# Side-chain edits to a minibinder against a RidA family protein

The target, a RidA family protein from Gammaproteobacteria: MYRRKNEKIINTKAAPAAIGPYSQGVSFGNLVMTSGQLPLDPTTMAFPEGGVREQTRQSLLNLKAVLEQSGASLDTVLKTTCFLAKMEDFSVFNEVYSEFFGDSGAPARSCIQAGKLPKEALVEIEAIAYIK

The starting design, an 84-residue minibinder: GKLSPSERKKVKKEARQARKAWRRSKRDAKKTKKKVKKALKKIKGGSQKDRRERRILRIELMTAIDFHAGAKKHYHRLMARLAS

Predicted structure:
Amino acid sequence: MYRRKNEKIINTKAAPAAIGPYSQGVSFGNLVMTSGQLPLDPTTMAFPEGGVREQTRQSLLNLKAVLEQSGASLDTVLKTTCFLAKMEDFSVFNEVYSEFFGDSGAPARSCIQAGKLPKEALVEIEAIAYIK
Amino acid sequence: GKLSPSERKKVKKEARQARKAWRRSKRDAKKTKKKVKKALKKIKGGSQKDRRERRILRIELMTAIDFHAGAKKHYHRLMARLAS
Repeated sequence: MYRRKNEKIINTKAAPAAIGPYSQGVSFGNLVMTSGQLPLDPTTMAFPEGGVREQTRQSLLNLKAVLEQSGASLDTVLKTTCFLAKMEDFSVFNEVYSEFFGDSGAPARSCIQAGKLPKEALVEIEAIAYIK
Repeated sequence: GKLSPSERKKVKKEARQARKAWRRSKRDAKKTKKKVKKALKKIKGGSQKDRRERRILRIELMTAIDFHAGAKKHYHRLMARLAS
């Protein structure tokens, strides 16, 4: 497997294993990019029961795990991109999102409704971050 | 309702898979409880960052507990179908 200089593949069992031709995350120097985190429990590879609230929590826990494996953290996220199955879920999604990122110093964010997410997920979240 | 022989075979297979998932989720919840308890002991301050990290650790534990409860419920629903 060939890798560019300063490029590192991020892999952790604390987030869902990659099930296709992608990595959970990749770093280049101190820059980190994650794959979109589906709300799968990394042990069972199943969604939590409930709706967007439970799924947003799981997606963000998975994101946190990938970031920490890379040496980044929630505090060093620069940008998130958030995909919702239904935009009417935004307020509940945002309550959970605020539990992880809060109001002060939050990263830049895009949030859009997708046509359909993999495995019929209600939410998928990816991030760009840096390693201090 | 009553299951045909082919439906019963499918539900038995699903129940075996659900039991495995339930056992894995139980182990994961125990591991998460130990990890979260240790991590919470290391957080000593009252800063906004410390309060956020404690909140997230509690969410992680709650999520694992809820997943285990759901996996248990799913298994028992399948077993009830086999017993009817």

The site on the target combined helix and loop surfaces. Its helices supplied hydrophobic L61 and F100 along with charged R57, K64 and E99. One loop presented D41, T43 and T44, and another presented D75.

The binder met this site mainly through its second helix. There, I56, I59, E60 and T63 lay against the target's helices, K49 and R52 paired with target D75, and F67 rested on the stretch from target D41 to P48. From the binder's first helix, R24 and D28 reached target T43.

Each mutant was made from, and compared with, the best design so far, called the incumbent. All structures and binding effects here were computed, and only experiments could confirm them.

## 1. I59->V

The I59->V mutant was predicted to bind more weakly than the starting design. Binder I59 had nestled against target R57, E99 and F100, whereas the valine version could not be placed reliably on the target. Valine keeps the branched shape of isoleucine but is one carbon smaller, so the position probably needed that extra reach. I59 stayed.

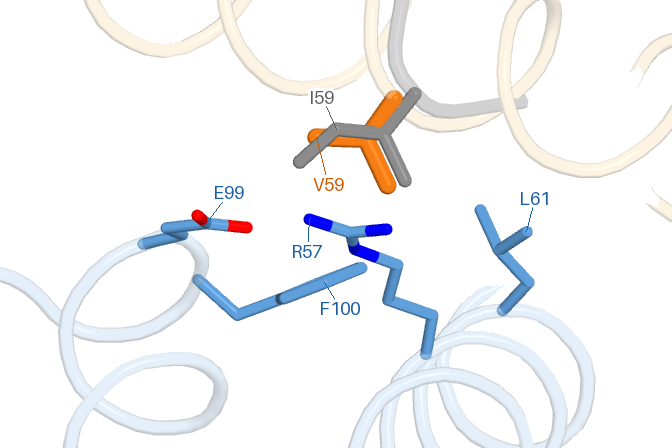
I59->V is shown with the old side chain in gray, the new one in orange, and target R57, L61, E99 and F100 in blue. Here and below, any dashes link polar atoms that lie close in one sampled model; some don't hold up in repeat predictions, and the text doesn't count them.

## 2. F67->R

F67->R was computed to be roughly neutral, and the incumbent was kept. The phenylalanine, on the binder's second helix, had covered target D41, T44, A46, F47 and P48. Arginine gave up most of that packing, but formed a salt bridge with target D41 and a hydrogen bond to Q58. Polar contacts apparently served about as well here as a broad aromatic one.

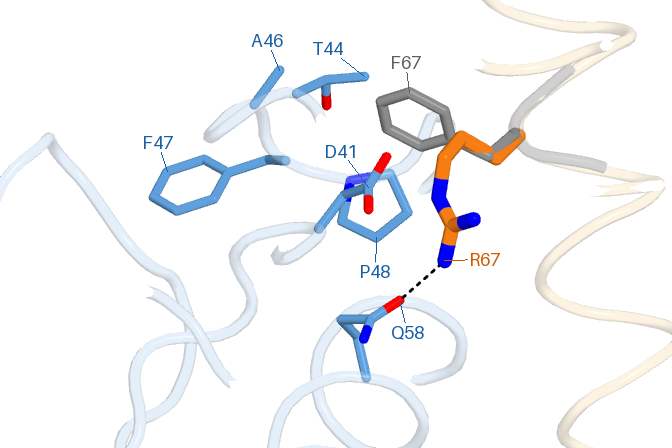
F67->R is shown with target D41, T44, A46, F47, P48 and Q58.

## 3. R52->H and F67->W

Together, R52->H and F67->W were computed to be unfavorable, and neither was kept. Binder R52 had formed a salt bridge with target D75, while F67 had lain along the target's D41 loop. No dependable bound structure emerged for the mutant. Histidine may have lost the charge pairing, or tryptophan may have crowded the loop, but this mutant could not separate the two effects.

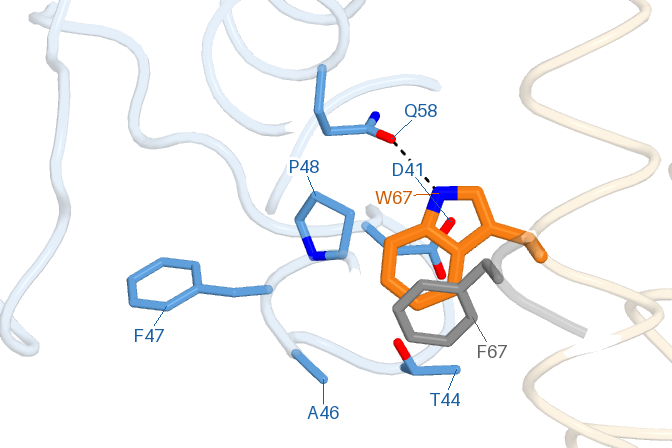
F67->W appears beside target D41, T44, A46, F47, P48 and Q58.

## 4. R55->Y and T63->M

With R55->Y and T63->M, the binder was predicted to bind more weakly. In the incumbent, binder R55 leaned on target E99 and hydrogen-bonded to its backbone, while binder T63 touched target L61. The mutant's placement was too uncertain to read contacts from. Tyrosine removed a positive charge beside an acidic residue, and methionine put a longer chain where a compact one had fitted. Either could have been responsible, and both were dropped.

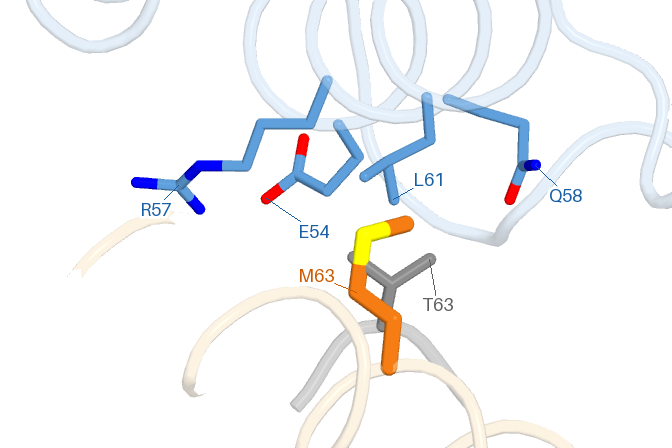
T63->M is drawn with target E54, R57, Q58 and L61.

## 5. R52->H

On its own, R52->H was computed to be unfavorable. The model lost its well-defined binding arrangement, which had included the salt bridge from binder R52 to target D75. Histidine is shorter than arginine and mostly uncharged at neutral pH, so it was probably a poor partner for the aspartate. This edit could have accounted for the result of mutant 3, leaving the effect of F67->W unknown. R52 was retained.

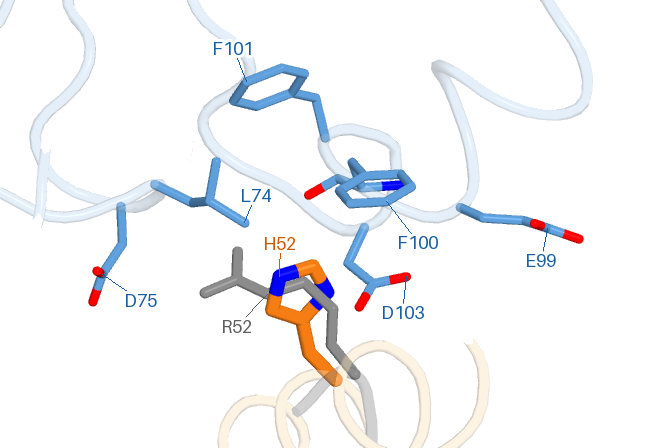
R52->H is shown among target L74, D75, E99, F100, F101 and D103.

## 6. E53->D

The E53->D mutant was predicted to bind more tightly and became the incumbent. On the binder's second helix, E53 had made a salt bridge with target K64 but also sat near the negative charge of target E68. The shorter aspartate made no persistent contact with the target. Relief from repulsion may have outweighed the lost pairing, since the worth of a salt bridge depends on the charges around it.

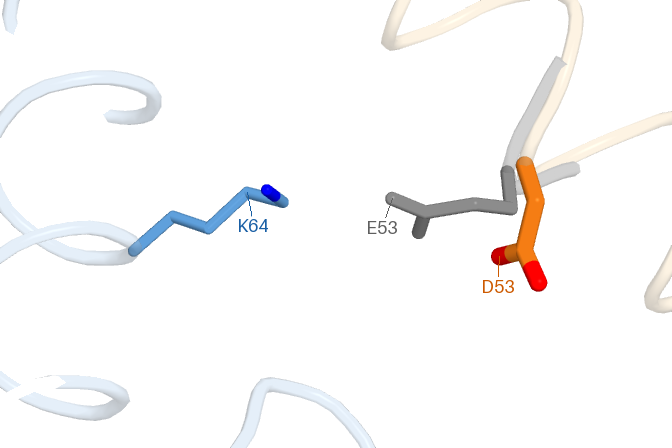
E53->D appears with target K64.

## 7. K49->Q

K49->Q was computed to be strongly unfavorable and was discarded. Binder K49 had joined R52 in pairing with target D75, and with glutamine in its place the complex had no trustworthy structure. Glutamine can form hydrogen bonds but carries no charge, which suggested that polarity alone was insufficient beside this aspartate.

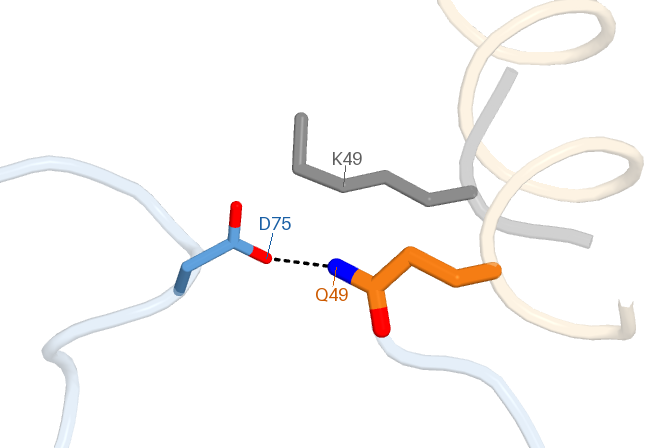
K49->Q is drawn with target D75.

## 8. T63->V

Weaker binding was predicted for T63->V, so the threonine stayed. Binder T63 had rested against target L61, and valine kept that contact while also reaching target R57. The contacts therefore did not explain the loss. The two side chains are nearly the same size, so the threonine hydroxyl may have suited these partly polar surroundings better than a methyl group.

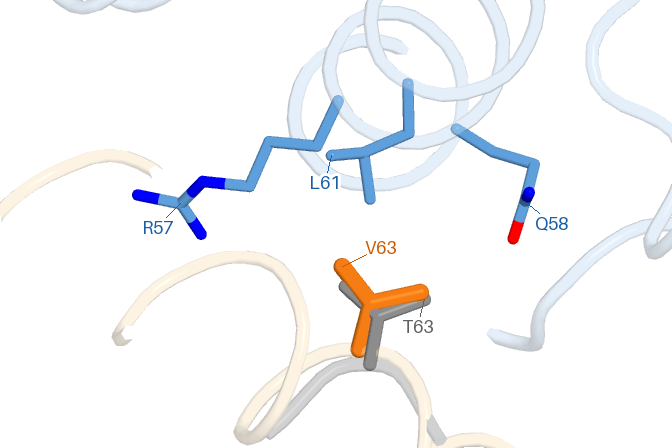
T63->V is shown beside target R57, Q58 and L61.

## 9. I59->F

The binder carrying I59->F was predicted to bind much more weakly. Where isoleucine had fitted against target R57, E99 and F100, phenylalanine left the binder without a convincing position. The rigid ring was probably too bulky. Taken with the loss for the smaller valine, this pointed to a space closely matched to isoleucine, which remained in place.

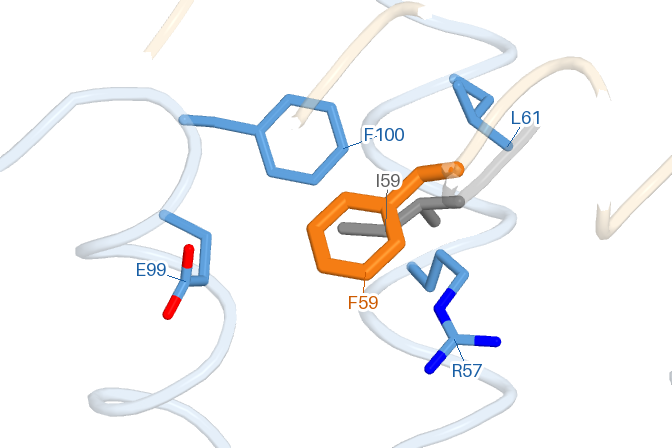
I59->F appears among target R57, L61, E99 and F100.

## 10. A21->Q

A21->Q left predicted binding about the same and was not adopted. At this position on the binder's first helix, alanine and glutamine both touched target T44, so there seemed to be room for a longer side chain but little reward for it. Binder D28 also ceased to sit near the like charge of target D41, with no evident net benefit.

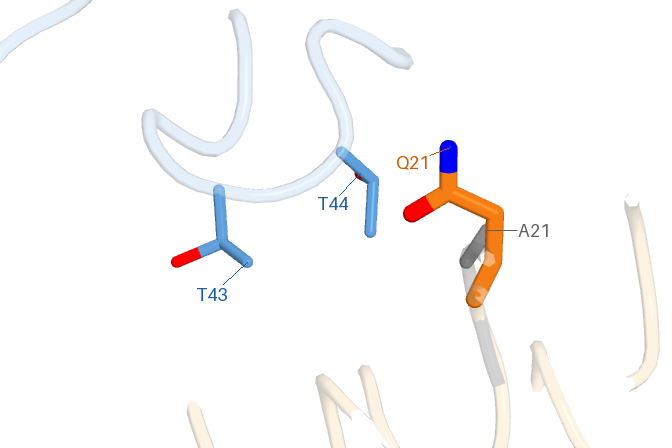
A21->Q is drawn with target T43 and T44.

## 11. K49->Y

The edit K49->Y was computed to be unfavorable, and the incumbent stood. It removed the lysine that paired with target D75, and the mutant's binding geometry was uncertain. Tyrosine and glutamine differ greatly in shape, yet both are neutral and both lost ground here. The missing positive charge was the simplest shared explanation.

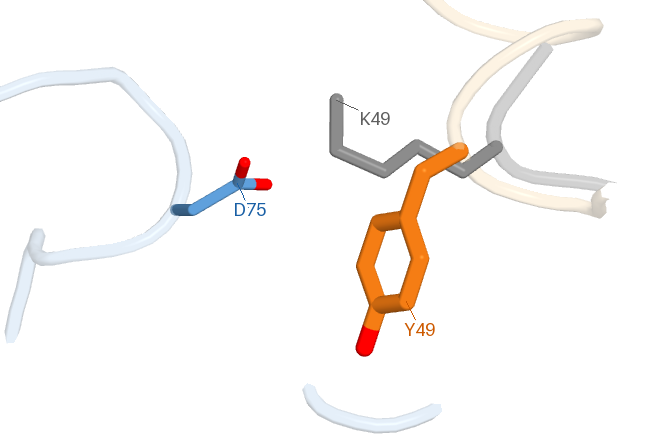
K49->Y is shown with target D75.

## 12. F67->S

The F67->S mutant was predicted to bind much more tightly and became the incumbent, with E53->D carried along. The ring's packing against target D41, T44, A46, F47 and P48 gave way to a hydrogen bond from serine to D41. Elsewhere, binder D28 was no longer close to target D41, and binder E60 lost contact with target L61.

This loop seemed to prefer a small polar partner. Arginine had also engaged D41 without a gain, so size probably mattered, perhaps because serine let the binder settle without crowding the loop or shielding its aspartate from water.

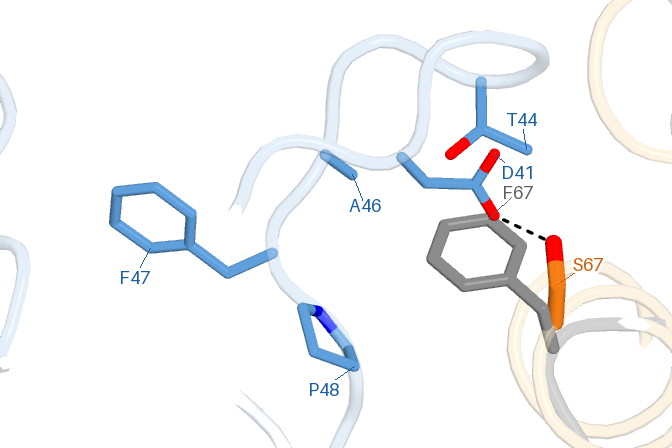
F67->S appears beside target D41, T44, A46, F47 and P48.

## 13. Q48->H and K73->Y

The pair Q48->H and K73->Y was computed to be strongly unfavorable and was set aside. On the binder's second helix, Q48 had grazed target D103 and S104, and K73 had formed a salt bridge with target E49. Neither replacement held a lasting contact. Binder R52 gained a hydrogen bond to the backbone of target F100, and binder E60 returned to target L61, but these did not compensate. The lost salt bridge was a plausible cause, though neither edit was tested alone.

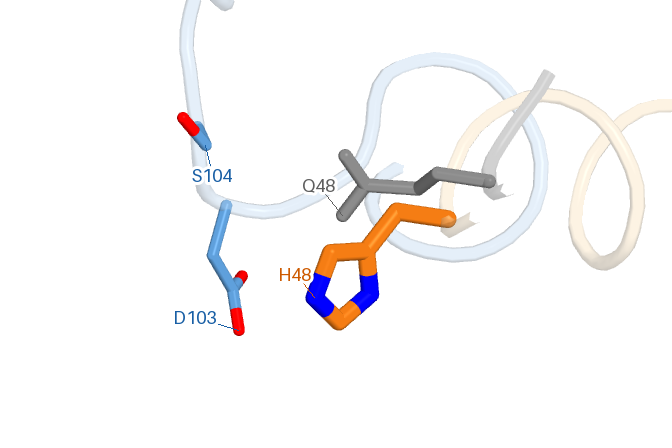
Q48->H is drawn with target D103 and S104.

## 14. R52->D

Much weaker binding was predicted for R52->D, and arginine was kept. The edit replaced a positive partner of target D75 with a negative one, and no reliable complex was obtained. Attraction had probably turned into repulsion. That reading also fitted the milder loss with histidine, which largely removed the charge without reversing it.

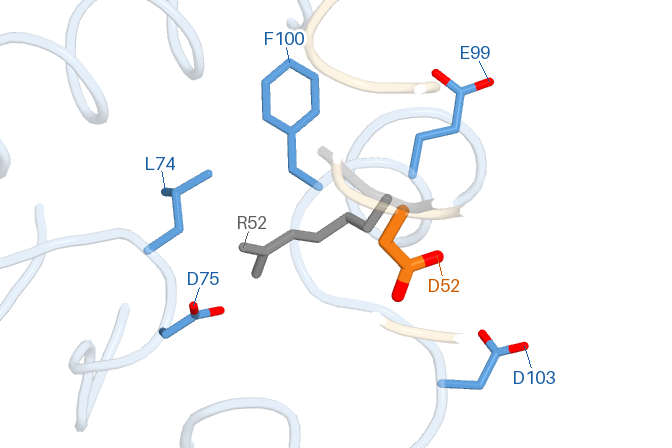
R52->D is shown among target L74, D75, E99, F100 and D103.

## 15. A21->V

A21->V made no clear difference to computed binding, so alanine stayed. Valine lay against target T44 as alanine had, while binder M62 lost a contact with target R57. With glutamine also tolerated, position 21 looked permissive, touching the target without selecting strongly among these side chains.

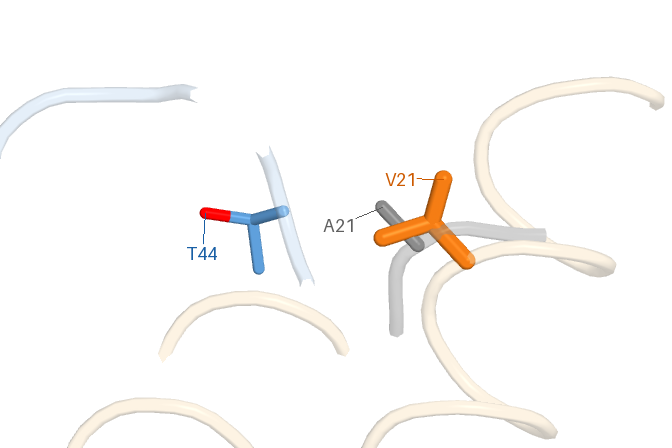
A21->V appears with target T44.

## 16. I56->V

The I56->V mutant was predicted to bind about as tightly as the incumbent and did not replace it. Valine preserved the packing against target K64 and F100 and added L74. Binder R52 also reached target L74 and hydrogen-bonded to the F100 backbone, while binder E60 regained target L61. Small adjustments by neighbors may have made up for the missing carbon. The same substitution had been unfavorable at position 59, only a helical turn away.

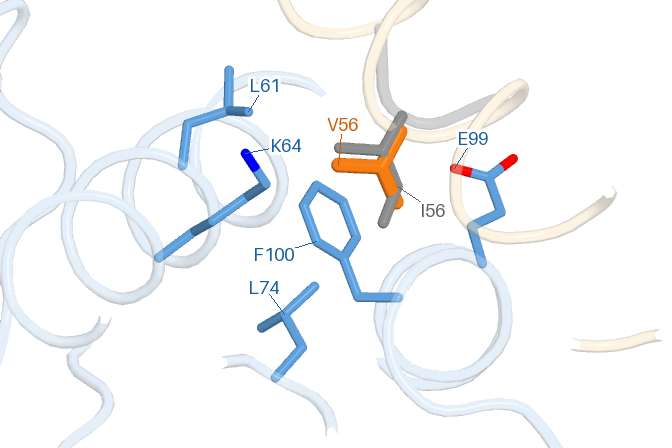
I56->V is drawn among target L61, K64, L74, E99 and F100.

## 17. S25->A

S25->A was computed to be essentially neutral and was not carried forward. The serine, on the binder's first helix, had only brushed target T43, and alanine made similarly faint contact with T43 and T44. The hydroxyl apparently contributed little at this edge of the interface.

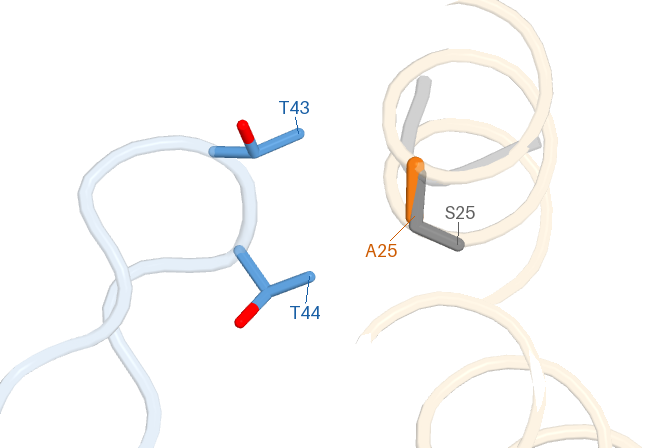
S25->A is shown beside target T43 and T44.

## 18. D28->N and H74->K

Combining D28->N with H74->K was computed to be favorable, and this mutant became the incumbent. Binder D28 had been in only marginal contact with target T43, whereas asparagine settled against it. Binder S67 gained a hydrogen bond to that same threonine, and binder E60 regained target L61, although binder M62 lost target R57. Neither histidine nor lysine at binder position 74 contacted the target consistently.

A neutral amide may have sat more comfortably near the loop bearing target D41. Both edits also made the binder more positive, which could have helped against a site with several acidic residues, so neither could be credited alone.

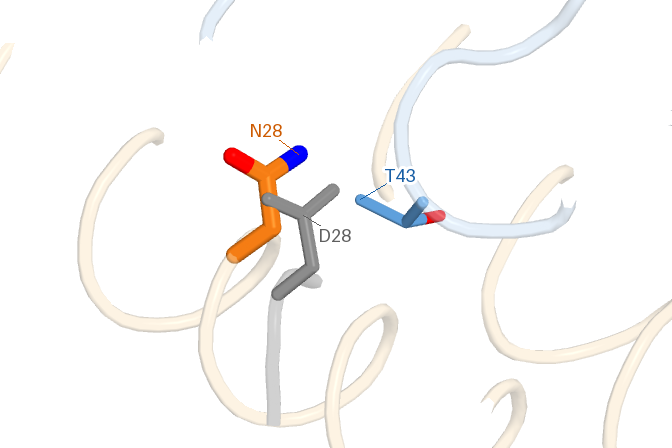
D28->N appears with target T43.

## 19. A21->Q and I56->W

With A21->Q and I56->W, the binder was predicted to bind much more weakly, and both edits were rejected. Binder A21 had touched target T44, and binder I56 had sat against target K64 and F100. The mutant could not be positioned with any certainty. Because A21->Q alone had been neutral in an earlier incumbent, tryptophan was the likelier cause, its large ring probably overfilling a space that accepted isoleucine or valine.

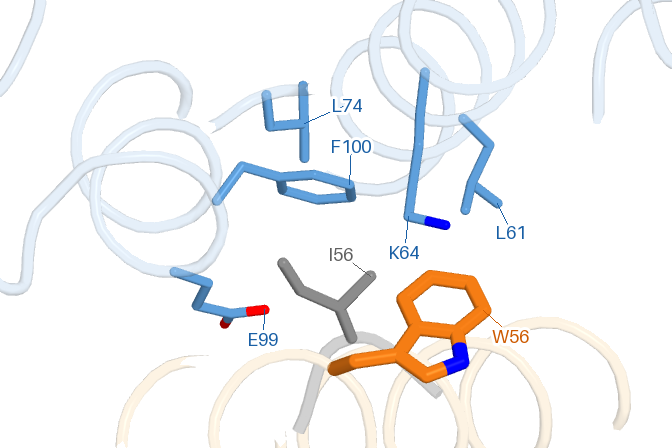
I56->W is drawn among target L61, K64, L74, E99 and F100.

## The resulting design

The best design of the series was mutant 18: GKLSPSERKKVKKEARQARKAWRRSKRNAKKTKKKVKKALKKIKGGSQKDRRDRRILRIELMTAIDSHAGAKKKYHRLMARLAS

It carried D28->N, E53->D, F67->S and H74->K. It was predicted to bind much more tightly than the starting design, and its interface was modelled with confidence.

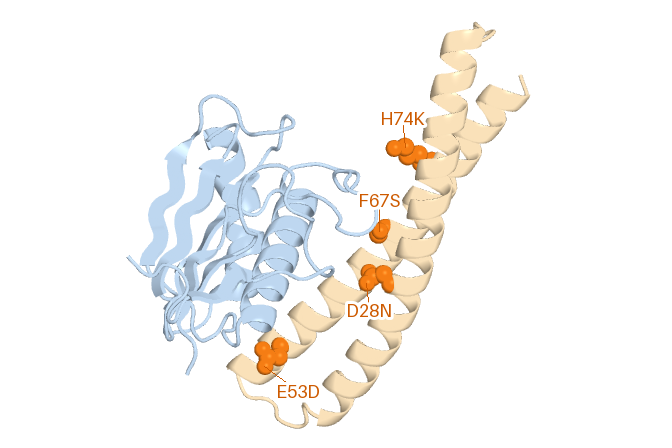
The whole final complex is shown with the target in pale blue, the binder in pale orange, and the side chains that differ from the start as orange spheres.

## What this target wants from a binder

Against the target's helices, the predictions favored compact, branched side chains. Binder position 59, facing target R57, E99 and F100, preferred isoleucine to both valine and phenylalanine. Position 56, facing target K64 and F100, accepted isoleucine or valine, and position 63 preferred threonine to valine beside target L61. In the final model, binder R55 lay against target E99, while binder E60 touched target L61 and paired with K64.

At the target's loops, the predictions favored complementary charge and small polar groups. Binder K49 and R52 supplied positive charge to target D75, and every replacement tried at either position was unfavorable. Serine did best at binder position 67, where it hydrogen-bonded to target D41 and T43. Asparagine at binder position 28 was favored together with lysine at 74, as was the shorter aspartate at 53, where glutamate had approached target E68. Binder positions 21 and 25 were indifferent to the single edits tried.

The changes to avoid, according to these predictions, were neutral or acidic residues facing target D75, and large aromatic rings at binder position 59 and probably 56. A longer list of contacts was no assurance of tighter predicted binding, which seemed to depend more on matching each side chain's size and charge to its surroundings.